Shaping a minibinder against a viral capsid protein

The target was a putative capsid protein from Avon-Heathcote Estuary associated circular virus 29. The site ran along a strand near the end of its chain, taking in neighbouring strands and loops.

Target sequence: MSNTWGGLQGLAPSTIQGTGAESSMTTYGKNRIGNEINMRHWSMDCFIDLPKALNGTPTFPLSQIPCRIILADNLTDDGALQAQDVLQNPLSNAQSLISPYKNSANASKRYKIYADYKFTVAGNKAGKRIHFKMPIPKSGRVVHYQDGASSTPSDFNMSVLFFAEISPAGTNFPNLNLVVKSRFTDA

Starting minibinder, 68 residues: SREFLRYLRELPELLLAAKRPPGEYEMIILGRIDRNEGEAEILHASPDPEELARAIREFADEVERRYL

Co-folded model of the target and the binder:
Amino acid sequence: MSNTWGGLQGLAPSTIQGTGAESSMTTYGKNRIGNEINMRHWSMDCFIDLPKALNGTPTFPLSQIPCRIILADNLTDDGALQAQDVLQNPLSNAQSLISPYKNSANASKRYKIYADYKFTVAGNKAGKRIHFKMPIPKSGRVVHYQDGASSTPSDFNMSVLFFAEISPAGTNFPNLNLVVKSRFTDA
Amino acid sequence: SREFLRYLRELPELLLAAKRPPGEYEMIILGRIDRNEGEAEILHASPDPEELARAIREFADEVERRYL
């Protein structure tokens, strides 16, 4: 089982420049005027579940499965943050579950942590739901794009890191499902 | 899970019923990390409510087939 499954990025509004009329019915993602938007809302719902046991036989863990979700903005580039970018001890899921944050020169310039959820999941009780709402000023948060054709922002790159530890022979690794809602206007 | 499936089944109706002032847009992104299949991906990201509702319904069908 790979320790490198930590990041999911691209959780920002995906839009390119249009004329304002192109967003109505047939034009995918062309509802931005200029190289900025004003983001008014950003929230995330996470749903943690266990898939069915293989071959239909239920696998009910004898123990709780520890999990960790870290929500962070990558301040230095448009790539996904990895565990080794954020955590001091990222060599395994077990270490990542309890690791402090990496403290390096310019750490505050590398990433910003918005949330860090630690919890357990067990058996058929795996209906864990987590909600995050970004604090955004009443005036909004301006998000910039490099040009009219850029569909992803240059200054908002939210990443989700998900860690879980089960026995090496485990058949029920928790899944993370997420739904991001964002609202925006022209800047 | 059944809670997630219920959430996905309700979401298209809410999107299609929503009234937005001119110049305000809402976007929904579906993401999934599935360590059992080795996948991590953004599944749907569209500001068009009708296209998004259709995609969410299709995703809900896949969730039901795969997990129920």

Every structure and binding change here was predicted by computation, not observed.

The binder's first strand paired backbone to backbone with target Leu176 through Phe184. Its Met27, Ile29 and Ile33 met largely nonpolar target surface, while Phe4 and Tyr7 of its first helix lay against target Phe47.

Round 1 combined p.Gly23His, p.Glu24Ala and p.Ile28Leu. Loop residue Gly23 grazed target Phe184 through Asp186; on the first strand, Glu24 formed a salt bridge with target Arg183, and Ile28 leaned on target Lys181. With these in place, the binder was predicted to bind more loosely, and they were dropped. His23 and Leu28 kept the old contacts, but Ala24 lost the salt bridge, a plausible though unisolated cause.

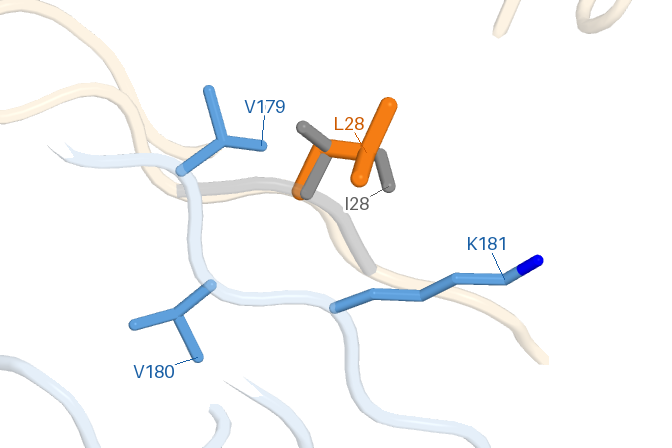
The p.Ile28Leu site, old side chain gray and new orange, with target Val179, Val180 and Lys181 in blue. Throughout, dashed lines are the polar contacts of just the one model drawn; the text follows the consensus of the predictions, so the two can differ.

Round 2 tried p.Val63Tyr in the second helix, where valine made no lasting target contact. The sequence containing it bound more tightly in the model and became the running best. Tyr63 hydrogen-bonded to target Asp49, its longer, hydroxyl-tipped side chain probably spanning a gap that valine could not. That apparently outweighed binder Arg32 losing hold of target Asn175 and Asn177.

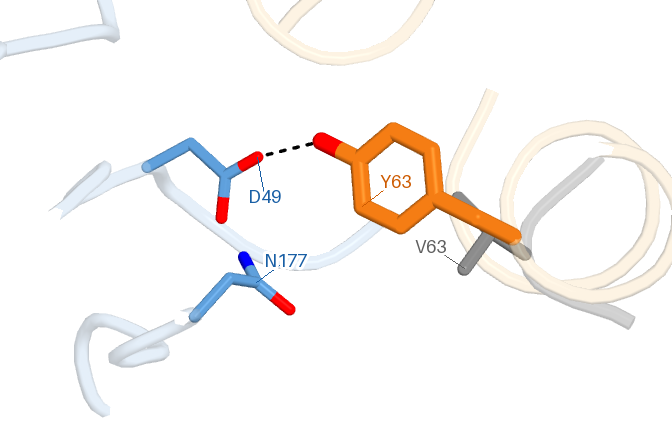
The p.Val63Tyr site with target Asp49 and Asn177.

Round 3 made p.Tyr67Phe in the same helix, where tyrosine brushed target Lys52 and Asn175. Binding was expected to stay about the same if it was introduced, so Tyr67 remained. Phenylalanine still brushed Lys52, and the hydroxyl seemed to matter little at this stage.

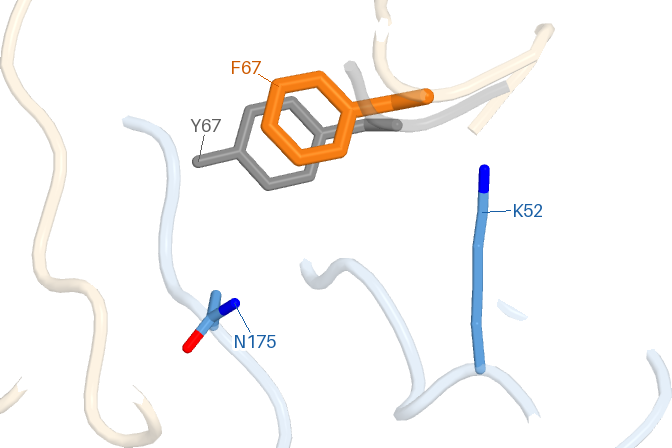
The p.Tyr67Phe site with target Lys52 and Asn175.

Round 4 looked at p.Gly23Asn, at the glycine skimming target Phe184 through Asp186. The predicted call was no real change, and the running best stood. Asparagine touched the same residues just as lightly, suggesting room for a side chain but little grip.

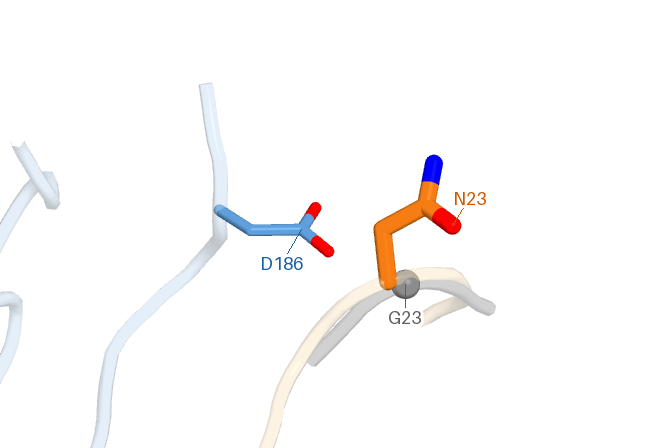
The p.Gly23Asn site with target Asp186.

Round 5 tested p.Arg66Lys, at a second-helix arginine that only just reached target Lys52. The computed effect on binding was neutral, and Arg66 stayed. Lysine kept both the charge and the glancing contact, presumably offering the target much the same surface.

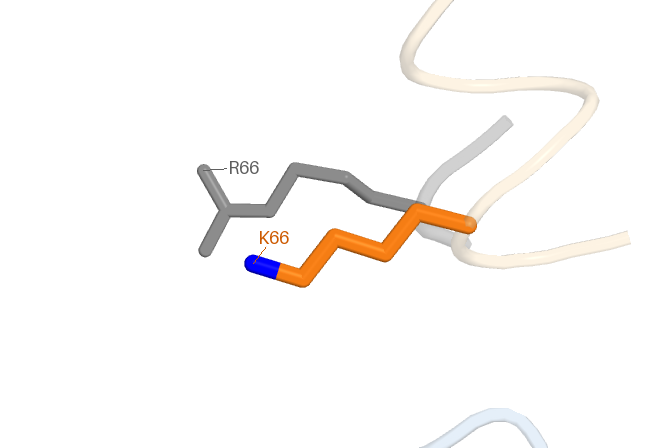
The p.Arg66Lys site, with no target residue near enough to draw.

Round 6 brought p.Leu30Val to the first strand, where leucine rested on target Val179. With valine in place, the binder was predicted to bind as before, and Leu30 was retained. The shorter side chain merely grazed target Leu178 and Val179; new polar contacts, including a salt bridge from binder Arg32 to target Asp49, may have compensated.

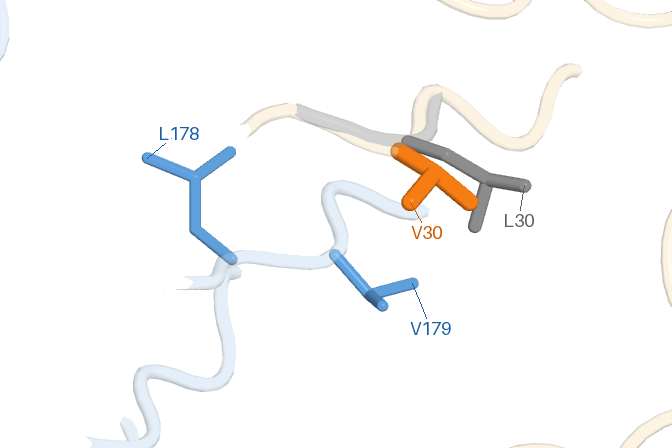
The p.Leu30Val site with target Leu178 and Val179.

Round 7 paired p.Arg35Val with p.Glu41Ile. Loop residue Arg35 lay against target Trp5 and Phe173, while second-strand Glu41 skimmed target Leu8. This sequence bound with essentially unchanged tightness in the model and was set aside. Val35 kept both aromatic partners and added a backbone hydrogen bond to target Asn175, while Ile41 had no stable contact. The arginine's charge therefore looked dispensable.

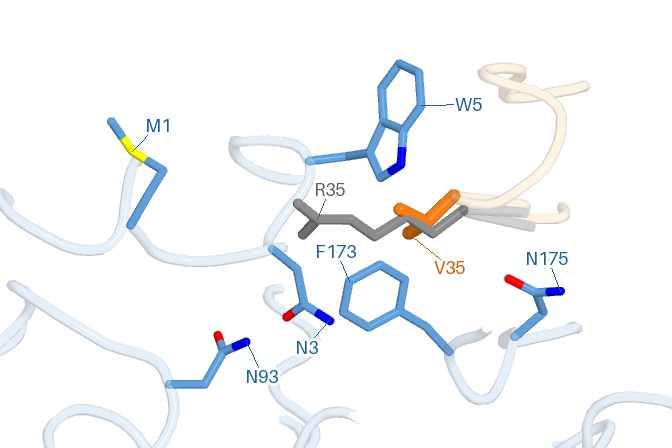
The p.Arg35Val site with target residues including Trp5, Phe173 and Asn175.

Round 8 combined p.Leu11Ala, p.Ile28Leu and p.Asp34Ala. The binder's first-helix Leu11 brushed target Val179 and Lys181; on its first strand, Ile28 met target Lys181 and Asp34 met target Asn175. Introducing these was predicted to weaken binding, so none was kept. Leu28 added contact with target Val179, but Ala11 lost touch and Ala34 hardly reached Asn175. Trimming to alanine may have cost packing, although Leu28, present in round 1 too and less suited to strands than isoleucine, was also suspect.

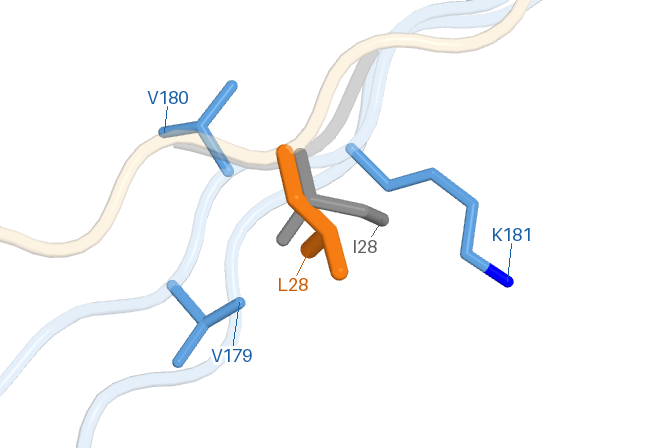
The p.Ile28Leu site with target Val179, Val180 and Lys181.

Round 9 looked at p.Gly23Asn, p.Met27Phe and p.Arg35Leu. Gly23 grazed the target's chain end, Met27 sat on target Pro13 and Ser14, and Arg35 on target Trp5 and Phe173. The prediction was enhanced binding, and all three entered the running best. Asn23 still touched lightly, Phe27 extended to target Ala12, and Leu35 added target Thr4 and Phe162, plus a backbone hydrogen bond to Asn175. Since Asn23 alone had been neutral, fuller nonpolar packing at 27, 35 or both was the likely reason.

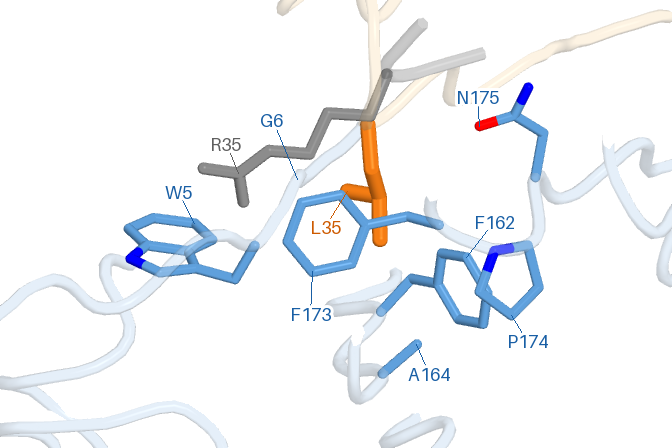
The p.Arg35Leu site with target residues including Trp5, Phe162, Phe173 and Asn175.

Round 10 joined p.Pro47Ser with p.Arg65Glu. Loop residue Pro47 lightly touched target Gly29 and Asn31, and second-helix Arg65 had no regular target partner. The modelled effect on binding was positive, making this the running best. Ser47 hydrogen-bonded to target Asn31, Glu65 grazed target Lys52, and binder Asn23 gained a backbone pairing with target Asp186. Serine offers a hydroxyl and backbone freedom that proline lacks, though this round alone could not separate the substitutions.

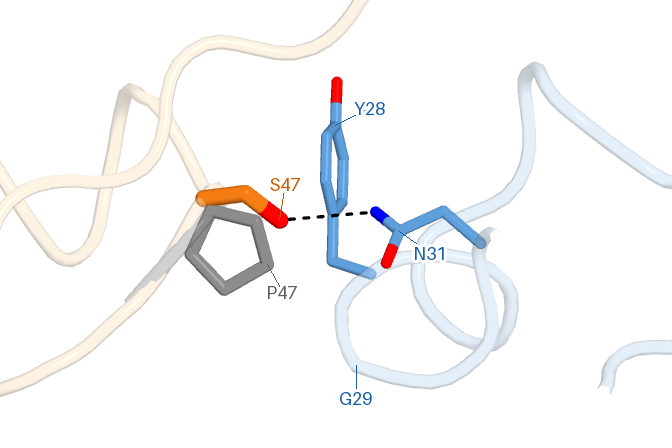
The p.Pro47Ser site with target Tyr28, Gly29 and Asn31.

Round 11 tried p.Phe4Tyr in the first helix, where phenylalanine pressed against target Phe47 and Val179. Once it carried tyrosine, the binder was expected to bind as before, so Phe4 stayed. Tyr4 held target Phe47 and traded Val179 for Asn177, suggesting either ring would serve.

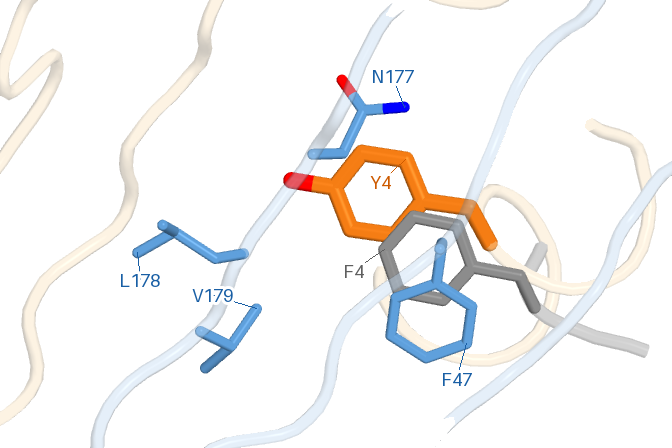
The p.Phe4Tyr site with target Phe47, Asn177, Leu178 and Val179.

Round 12 combined p.Leu8Arg, p.Phe27Leu and p.Ile29Glu. The binder's first-helix Leu8 grazed target Val179, Phe27 covered target Ala12 through Ser14, and Ile29 nestled among target Leu11, Ala12 and Val180. The resulting sequence bound far more loosely in the model and was discarded. The binder shifted on the target, Arg8 made no lasting contact, Leu27 lost Ala12, and Glu29 kept only its backbone hydrogen bond. Forcing a charge into that nonpolar patch was probably the main cost, though it was not tested alone.

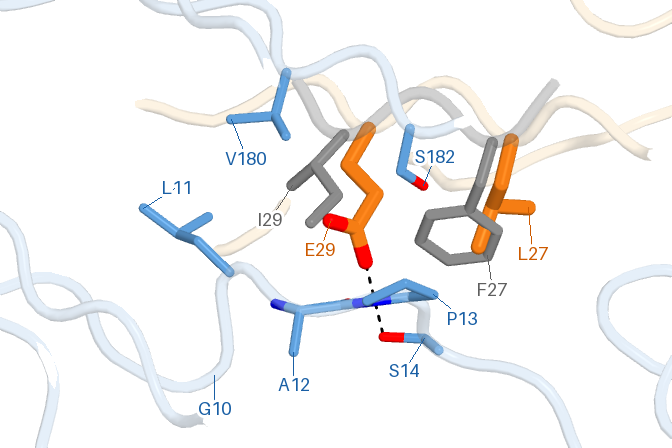
The p.Phe27Leu and p.Ile29Glu sites with target Gly10 through Ser14, Val180 and Ser182.

Round 13 paired p.Leu11Val with p.Glu26Tyr. Binder Leu11 now rested on target Lys181, and first-strand Glu26 skimmed target Lys181 through Arg183. Binding was predicted to weaken if both were introduced, and the running best held. Tyr26 lay against target Arg183, but Val11 scarcely reached Lys181, and binder Asn23 lost its backbone pairing. Either shortening residue 11 or removing an acid beside basic target residues could have been responsible.

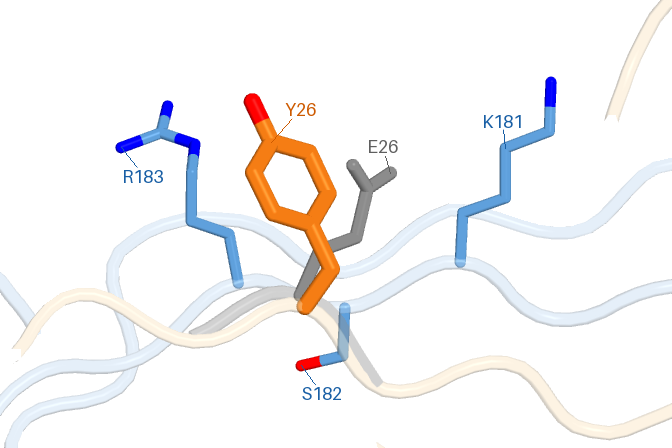
The p.Glu26Tyr site with target Lys181, Ser182 and Arg183.

Round 14 examined p.Tyr7Ile. This first-helix tyrosine hydrogen-bonded to target Asp45 and Lys181 and lay on target Phe47 and Val179. The predicted call was little difference in binding, and Tyr7 was kept. Isoleucine only brushed target Phe47 and Arg129; the contacts did not explain why losing so much cost so little.

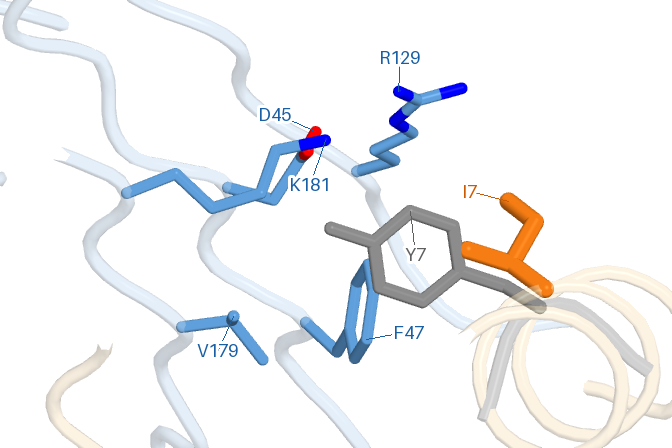
The p.Tyr7Ile site with target Asp45, Phe47, Arg129, Val179 and Lys181.

Round 15 made p.Glu65Arg, restoring the original residue where glutamate grazed target Lys52. The computed effect was neutral, and Glu65 remained. Arg65 made a backbone hydrogen bond with target Lys52. As either charge served, Ser47 probably accounted for the gain in round 10.

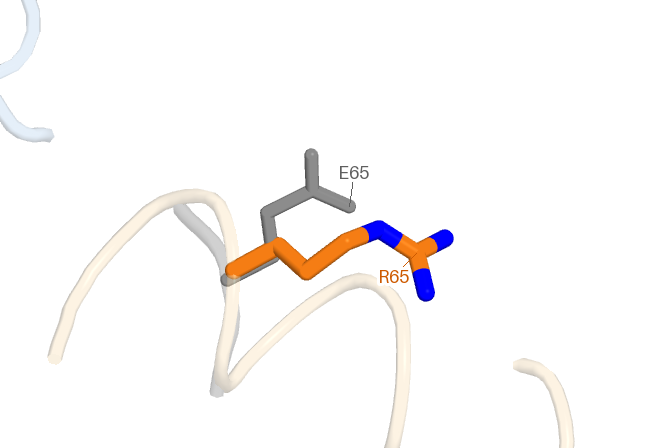
The p.Glu65Arg site, with no target residue near enough to draw.

The best design overall came from round 10, carrying p.Gly23Asn, p.Met27Phe, p.Arg35Leu, p.Pro47Ser, p.Val63Tyr and p.Arg65Glu. Its predicted binding was far better than the starting design's, and its interface was modelled with confidence.

Final sequence: SREFLRYLRELPELLLAAKRPPNEYEFIILGRIDLNEGEAEILHASSDPEELARAIREFADEYEERYL

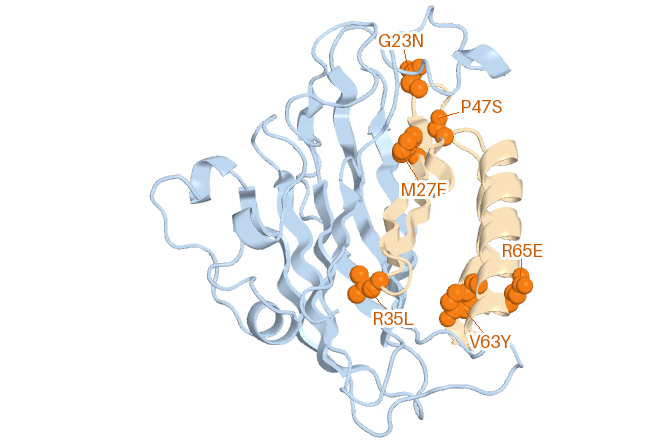
The final complex, target pale blue and binder pale orange, with side chains changed from the start as orange spheres.

Against this target, the predictions favored a binder strand paired along target Leu176 through Asp186, with substantial nonpolar side chains on one face and in the following loop: Phe27 over target Ala12 through Ser14, Ile29 against target Leu11 and Val180, Ile33 against target Leu8 and Phe162, and Leu35 by target Trp5 and Phe173. Around that core they favored hydrogen-bonding side chains, Tyr63 for target Asp49 and Ser47 for target Asn31. Either aromatic ring tried at binder position 4 suited target Phe47, and single substitutions at binder positions 7, 23, 30 and 65 through 67 made little difference.

What to avoid was less certain, because every predicted loss involved several substitutions. The predictions argued most strongly against a charge at binder position 29, and more tentatively against removing binder Glu24 or Glu26 near target Lys181 and Arg183, shrinking binder Leu11 or Asp34, or replacing binder Ile28 with leucine.